# Designing a minibinder against a Microvirga esterase

The chemical problem at this site was to cover a helical surface on which nonpolar side chains lay among polar and charged ones. Burying nonpolar surface generally favors association, whereas burying a polar group without a partner carries a cost. The target was an SGNH hydrolase-type esterase domain-containing protein from Microvirga, and the binder was a 63-residue miniprotein.

Target sequence: MTAQPNPFAPHWLIRDITVATHRTLVGPGGLLFLGDSLVEGFYWSNLGGLPVLNAGYFGIWTEELEPKVARLLKSAQPSLGVLLVGTNDAKKSNSEESVDATAEHFERVVGHFEDAGVPFIAMTPPPIEPAKRLSNFYSADFMASVSRRITQIVDGRAAAILDLQKDFADSDGAARTGITTDGIHLSAEAYRLLHDMLETTIAALTARRGDERGQSARR

Starting binder: MFSEESMLRFIVYKLMRLYKQFGGNKDFKEKFKEMKEEFSEEELERMKEILRKEGSDDLVKEF

Predicted complex (target, then binder):
């Protein structure tokens, strides 16, 4: 708190209440979807047959999300996590030290999933769509750097990786036209695409877990 | 629109909706108590004033 207060911190307090009360409806064994506004805006309450607990926090960066991950894994007891964070870390007020700091906090988030024994799907931040209202407030270079660090950190640790930085980009590396409403926040079409990608990924994970369970008499 | 007054009104209207849905929920009560610790007495009093104007006296009692 010696640094400038985040203007969205009051909203995060409301989200804490919202997520905690929605947890009682979702129950244990569901899907915990963690991140920032890109997660908060996700519309579906079910993915792959799992009820979704949406733990998205508009404006949050990796450092502030990290302790919430530990608490939510404990309280929600999900069977699967989905993690999308790093966009707000890329605001142009950040420096190269912030990429390393982001990576350190992201590493701790991954550690929380491992400590809880909860498999997770990791995602990289989507690319910036140029020439829109928010496009110039975020660093594309930072997003690319964070996305590479996320991929490196989760390799061999996440159950799956969705590289949105690549998958939502055109040949120039910018978000394809229409991916966002304002350069950053996903359009309805982009959310439909993300939903379908997650459904496909979860189906593949479920098939693998079924094969492993059938081959292993695990204790 | 990011004035202190606008921020407090945003919080109050969100709390009113959550309270109607989950006011008796133990997790709501616990997190609401934690949320209150992040605000000054002046900010909490402004929230109560807004709530009284909106006719949400039951939620005022939770403060």
């Amino acid at each position: 708190m010696t640094a400038q207060p985040n203007p969205f911190a009051p909203h995060w307090l409301i989200r804490d209440i919202t997520v905690a009360t929605h947890r009682t409806l979702v129950g244990p064994g569901g899907l915990l979807f963690l991140g920032d506004s890109l997660v908060e805006g996700f519309y579906w309450s079910n993915l792959g047959g799992l009820p979704v607990l949406n733990a998205g926090y508009f404006g949050i960066w990796t450092e502030e999300l990290e302790p919430k991950v530990a608490r939510l894994l404990k309280s929600a007891q999900p069977s699967l996590g989905v993690l999308l964070v790093g966009t707000n870390d890329a605001k142009k007020s950040n420096s190269e030290e912030s990429v390393d700091a982001t990576a350190e906090h992201f590493e701790r988030v991954v550690g929380h999933f491992e400590d809880a024994g909860v498999p997770f799907i990791a995602m990289t931040p989507p690319p910036i769509e140029p020439a829109k209202r928010l496009s110039n407030f975020y660093s594309a270079d930072f997003m690319a750097s964070v996305s590479r660090r996320i991929t490196q950190i989760v390799d061999g640790r996440a159950a799956a990786i969705l590289d949105l930085q690549k998958d939502f980009a055109d040949s120039d590396g910018a978000a394809r036209t229409g991916i966002t409403t304002d350069g950053i926040h996903l359009s309805a079409e982009a959310y439909r695409l993300l939903h379908d990608m997650l459904e496909t990924t979860i189906a593949a994970l479920t098939a693998r877990r079924g094969d492993e369970r059938g081959q292993s008499a695990r204790r | 629109m990011f004035s202190e007054e606008s921020m407090l009104r945003f919080i109050v209207y969100k709390l009113m909706r959550l309270y109607k849905q989950f006011g008796g929920n133990k997790d709501f009560k616990e997190k609401f108590k934690e949320m209150k610790e992040e605000f000054s007495e002046e900010e909490l009093e402004r929230m109560k004033e807004i709530l009284r104007k909106e006719g949400s006296d039951d939620l005022v009692k939770e403060f």

All structures and binding changes were computed, and none was measured in the lab. Each variant was built on the best design so far, called the working design, and compared with it. The starting binder could not be placed on the target with confidence.

## 1. Phe28Ala

The Phe28Ala variant was predicted to bind less tightly than the working design. The edit cut an aromatic side chain in the binder's second helix down to a methyl group. Neither version had a reliable placement, so no contact explained the loss, and Phe28 stayed.

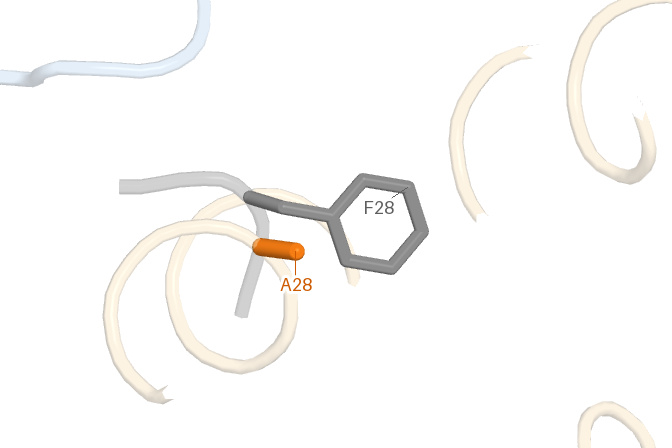
Phe28Ala, with the old binder laid onto the new pose, the old side chain gray and the new one orange; target residues, blue in these close-ups, are too distant to be drawn here. Only one of the repeated predictions is pictured each time, with dashes for its possible hydrogen bonds; the text goes by what most predictions agree on, which may be fewer bonds.

## 2. Phe22Leu and Phe32Leu

Together, Phe22Leu and Phe32Leu weakened the modelled interaction. They replaced a flat ring with a smaller, branched side chain in each of the binder's first two helices. The binding geometry remained uncertain, the two effects could not be separated, and both edits were dropped.

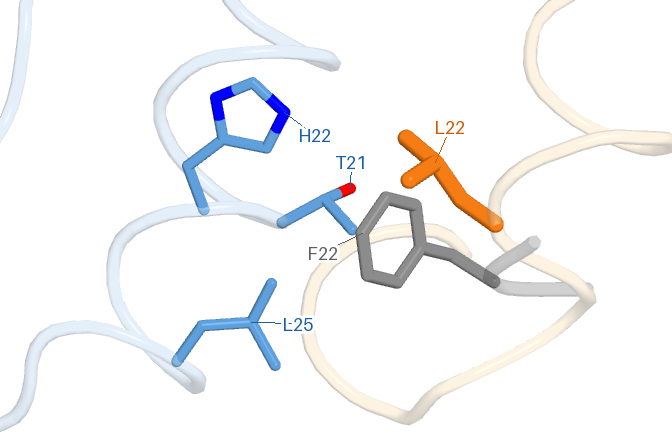
Phe22Leu with target Thr21, His22 and Leu25.

## 3. Asp27Ile and Lys31Phe

The predicted effect of Asp27Ile with Lys31Phe was unfavorable. Two charged residues in the binder's second helix became hydrophobic, yet no dependable pose emerged. Extra nonpolar surface was apparently not enough, and neither edit was kept.

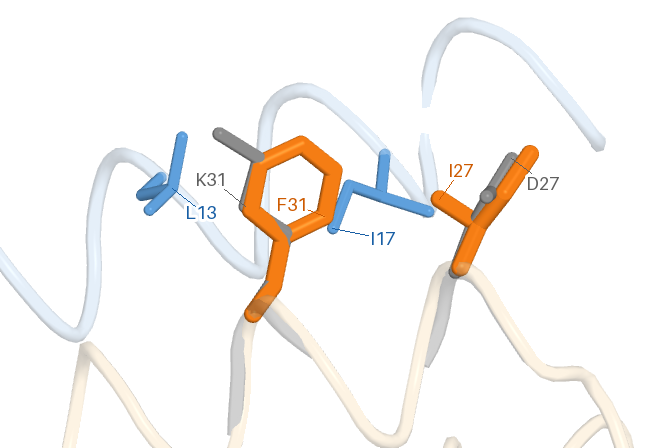
Lys31Phe and Asp27Ile with target Leu13 and Ile17, the old binder laid onto the new pose.

## 4. Phe28Leu

Applied to this binder, Phe28Leu was predicted to be detrimental and was discarded. No contacts could be trusted before or after. Leucine preserved much more bulk than alanine had, so the two losses suggested that this position needed the size or flat shape of the ring.

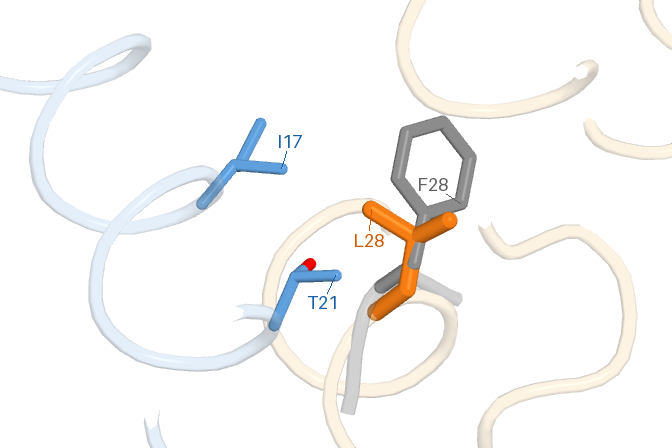
Phe28Leu with target Ile17 and Thr21.

## 5. Leu18Tyr

Taken alone, Leu18Tyr was expected to loosen binding. It put a larger ring with a polar hydroxyl into the binder's first helix. With the pose still unresolved, size and polarity were both possible causes, and Leu18 remained.

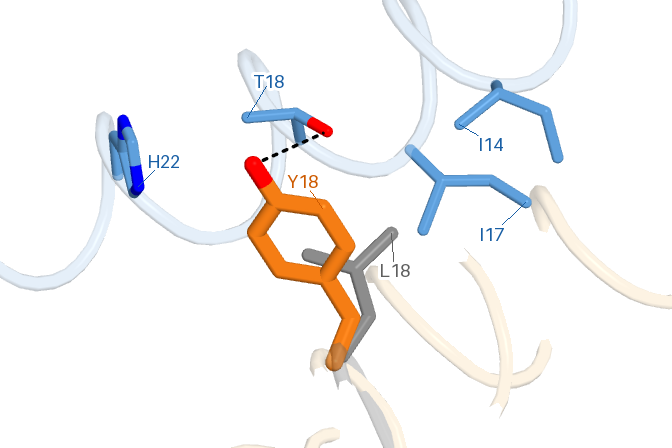
Leu18Tyr with target Ile14, Ile17, Thr18 and His22.

## 6. Phe32Leu

Phe32Leu left the predicted interaction about the same and was not adopted. The placement stayed uncertain, but this second-helix position seemed to tolerate a smaller hydrophobic residue. That cast suspicion on Phe22Leu in variant 2, although it had not been tested alone.

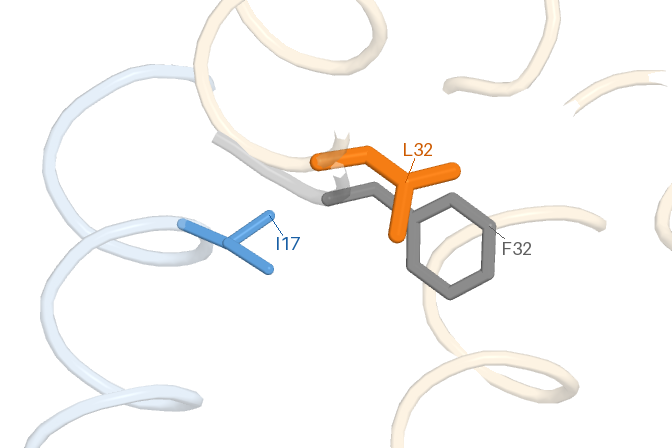
Phe32Leu with target Ile17.

## 7. Glu38Ile

The computed effect of Glu38Ile was unfavorable, so Glu38 stayed. The edit replaced a flexible acid in the binder's second helix with a β-branched hydrophobe, which suits helices less well. No reliable contacts were available to show whether charge or shape mattered.

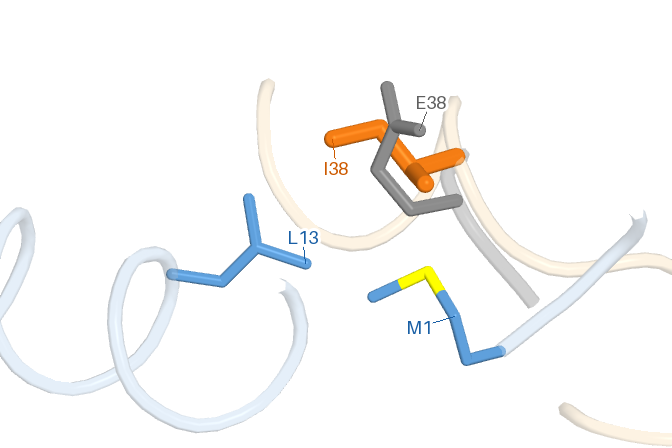
Glu38Ile with target Met1 and Leu13.

## 8. Phe28Ile and Phe32Leu

Applied together, Phe28Ile and Phe32Leu were predicted to harm binding, and both were dropped. Again there was no convincing pose. Since Phe32Leu alone had been about neutral, Phe28Ile was the likelier cause, in keeping with the other replacements of that ring.

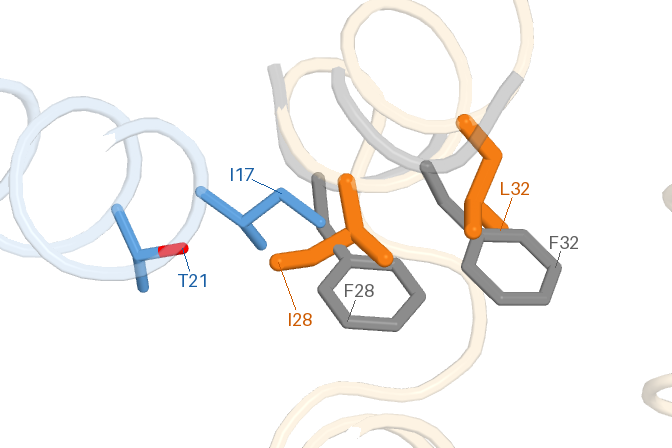
Phe28Ile and Phe32Leu with target Ile17 and Thr21.

## 9. Asn25Ala and Phe39Tyr

The variant carrying Asn25Ala and Phe39Tyr was expected to bind less tightly than the working design. It removed a hydrogen-bonding amide from one binder loop and added a hydroxyl to another. The unsettled pose gave no grounds for blaming either edit, and neither was retained.

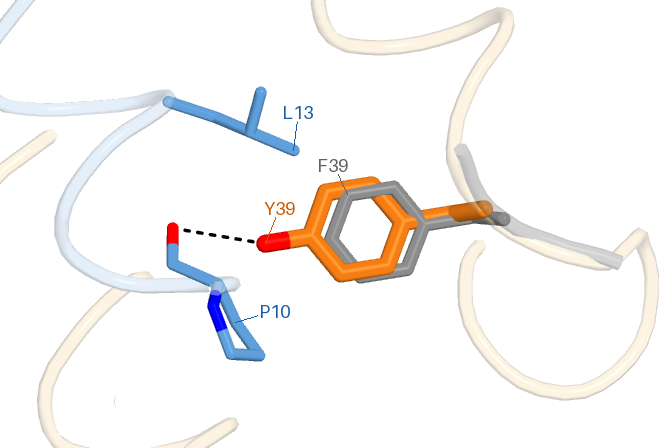
Phe39Tyr with target Pro10 and Leu13.

## 10. Leu18Lys and Phe28Leu

Leu18Lys with Phe28Leu weakened the predicted interaction and was set aside. The pair added a charge to the binder's first helix and removed a ring from its second, with the placement still in doubt. Phe28Leu had already been unfavorable alone, so little could be concluded about the lysine.

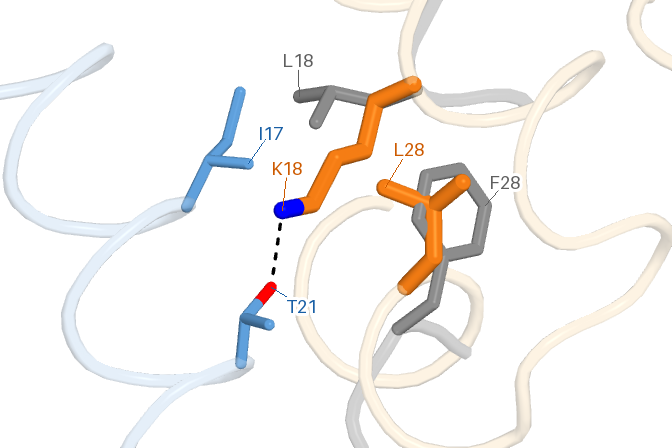
Leu18Lys and Phe28Leu with target Ile17 and Thr21, the old binder laid onto the new pose.

## 11. Met35Tyr

The modelled effect of Met35Tyr was unfavorable. A flexible, nonpolar side chain in the binder's second helix became a rigid ring tipped with a hydroxyl. No trustworthy contacts accounted for the result, and the starting sequence remained the working design.

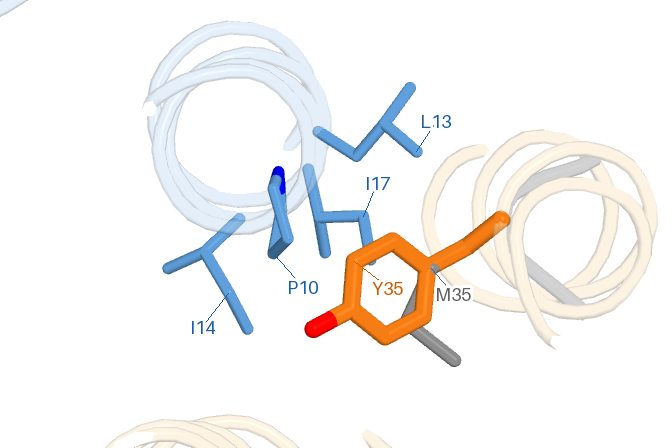
Met35Tyr with target Pro10, Leu13, Ile14 and Ile17.

## 12. Asp27Glu

Applied to this binder, Asp27Glu was predicted to be beneficial, and it entered the working design. With aspartate in the second helix, the pose had been uncertain. Now it was confidently defined, with binder Glu27 resting against target Ala20 and Thr24 and forming a salt bridge with target Arg23.

The charge was unchanged, so the extra methylene probably gave the carboxylate the reach it needed. Glutamate's greater preference for helices may also have helped.

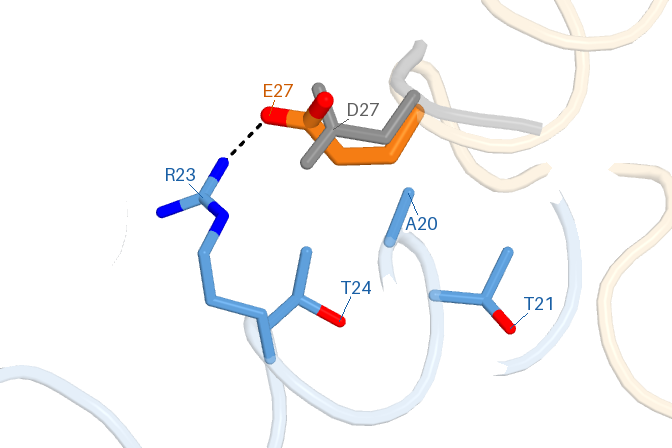
Asp27Glu with target Ala20, Thr21, Arg23 and Thr24.

## 13. Lys31Ala

Taken alone, Lys31Ala was expected to bind less tightly than the new working design. Binder Lys31 had lain against target Ile17 and Ala20, and with alanine the pose became uncertain again. Lysine's long hydrocarbon stem probably supplied packing that a methyl group could not, so Lys31 stayed.

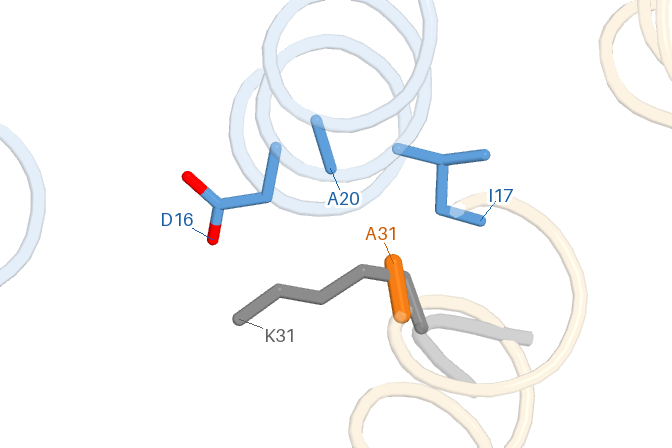
Lys31Ala with target Asp16, Ile17 and Ala20.

## 14. Phe10Tyr

Phe10Tyr greatly strengthened the predicted interaction and was carried forward. In the binder's first helix, Phe10 had touched target Pro10 and His11. Tyrosine no longer packed against the proline, but it kept the contact with His11 and formed a hydrogen bond to it. The edit added only a hydroxyl, so giving that group a polar partner was the likely source of the gain.

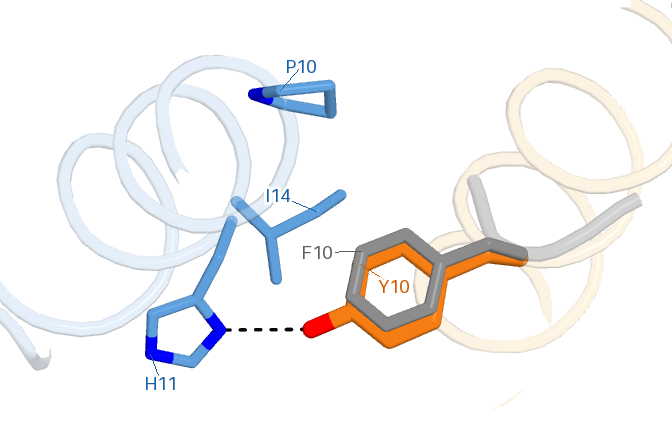
Phe10Tyr with target Pro10, His11 and Ile14.

## 15. Ile11Leu and Met35Phe

The predicted effect of Ile11Leu with Met35Phe was favorable, and both joined the working design. In the binder's first helix, Ile11 had contacted target Pro10, whereas Leu11 also reached target Ile14. Binder Phe35 covered target Leu13 and Ile17, as methionine had.

Either edit might have improved the nonpolar fit, and neither was tested alone. The contrast with Met35Tyr hinted that a hydroxyl was unwelcome beside these hydrophobic residues, though that edit had been made in a different background.

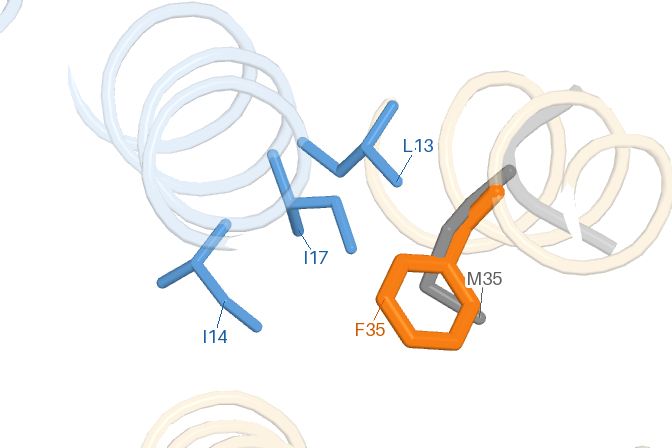
Met35Phe with target Leu13, Ile14 and Ile17.

## 16. Leu11Phe and Glu27Lys

Applied together, Leu11Phe and Glu27Lys were predicted to be severely detrimental and were rejected. Binder Leu11 had fitted against target Pro10 and Ile14, while binder Glu27 had lain along target Ala20, Arg23 and Thr24, ion-paired with the arginine. Afterward, no reliable pose remained. Lysine could have turned attraction into repulsion, and phenylalanine could have crowded its neighbors, but their shares of the loss were unknown.

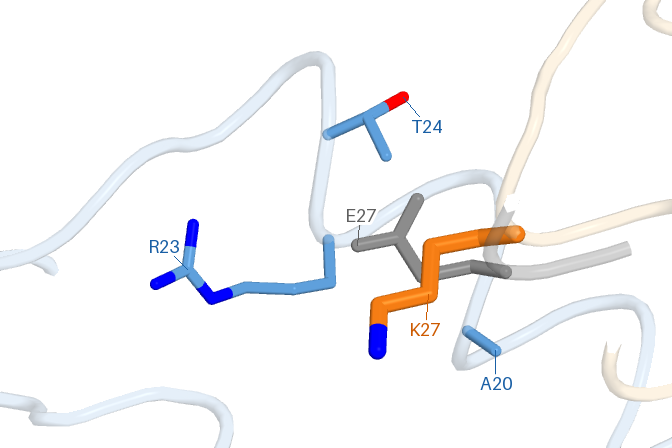
Glu27Lys with target Ala20, Arg23 and Thr24.

## 17. Phe35Leu and Glu38Leu

The variant with Phe35Leu and Glu38Leu was expected to bind far less tightly, and neither edit was kept. Binder Phe35 had covered target Leu13 and Ile17, with binder Glu38 also touching Leu13. The edited binder could no longer be placed confidently. Leucine may have filled position 35 less well, or losing the acid may have mattered, as Glu38Ile had also hinted.

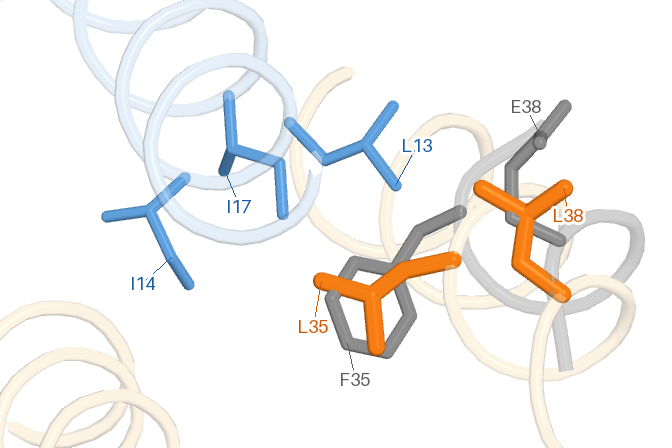
Phe35Leu and Glu38Leu with target Leu13, Ile14 and Ile17.

## 18. Phe22Tyr

Phe22Tyr weakened the modelled interaction, so Phe22 stayed. This first-helix ring had packed against target Thr21, His22 and Leu25. Tyrosine kept the first two contacts and gained a hydrogen bond to His22, but lost Leu25. The new bond apparently did not repay the lost nonpolar packing and the cost of taking a hydroxyl out of water. The same substitution that had helped at binder position 10 therefore hurt here, even with a histidine partner.

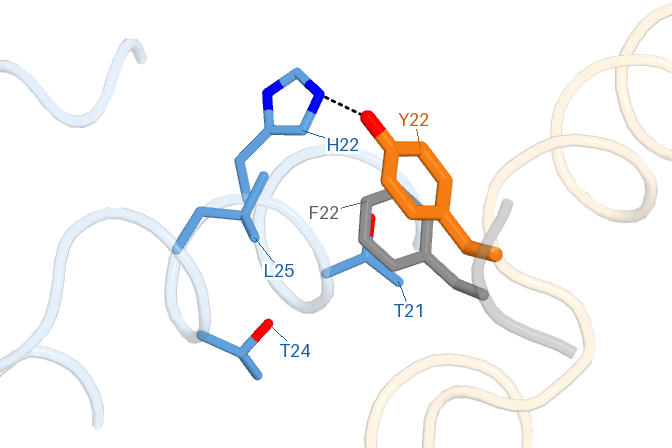
Phe22Tyr with target Thr21, His22, Thr24 and Leu25.

## The final design

The best design overall was variant 15, carrying Phe10Tyr, Ile11Leu, Asp27Glu and Met35Phe. It had a confident modelled interface and was predicted to bind far better than the start.

Final binder: MFSEESMLRYLVYKLMRLYKQFGGNKEFKEKFKEFKEEFSEEELERMKEILRKEGSDDLVKEF

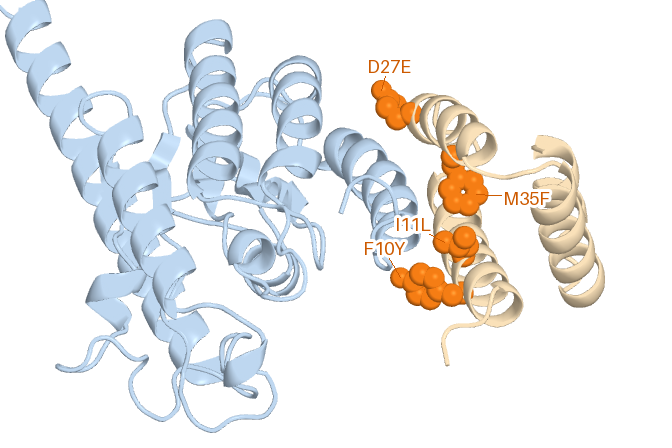
The final complex, with the target pale blue, the binder pale orange and the side chains that differ from the start as orange spheres.

## What the target wanted from a binder

The predictions favored nonpolar cover along the target's helical face. From the binder's first helix, Met7 and Leu11 met target Pro10; Leu11, Lys14 and Leu15 met target Ile14; and Leu18 met target Ile17 and Thr18. Binder Phe28, Lys31 and Phe35 converged on target Ile17, while binder Phe35, Glu38 and Phe39 covered target Leu13. Phenylalanine was preferred at binder positions 22 and 28, both against target Thr21, and a long side chain at 31, although Lys31 sat near the like charge of target Arg71.

The predictions also favored well-placed polar partners: tyrosine at binder position 10 for target His11, and glutamate at 27 for target Arg23. Binder Asn25 added a hydrogen bond to target Thr24, though its contribution was never isolated.

They disfavored smaller side chains at binder positions 28 and 31, tyrosine at 18, 22 and 35, and isoleucine at 38. Lysine at 27, phenylalanine at 11 and leucine at 35 or 38 were suspect, but only on the evidence of paired edits. Overall, the predictions favored adding a polar group where it found a partner and left the main nonpolar packing intact.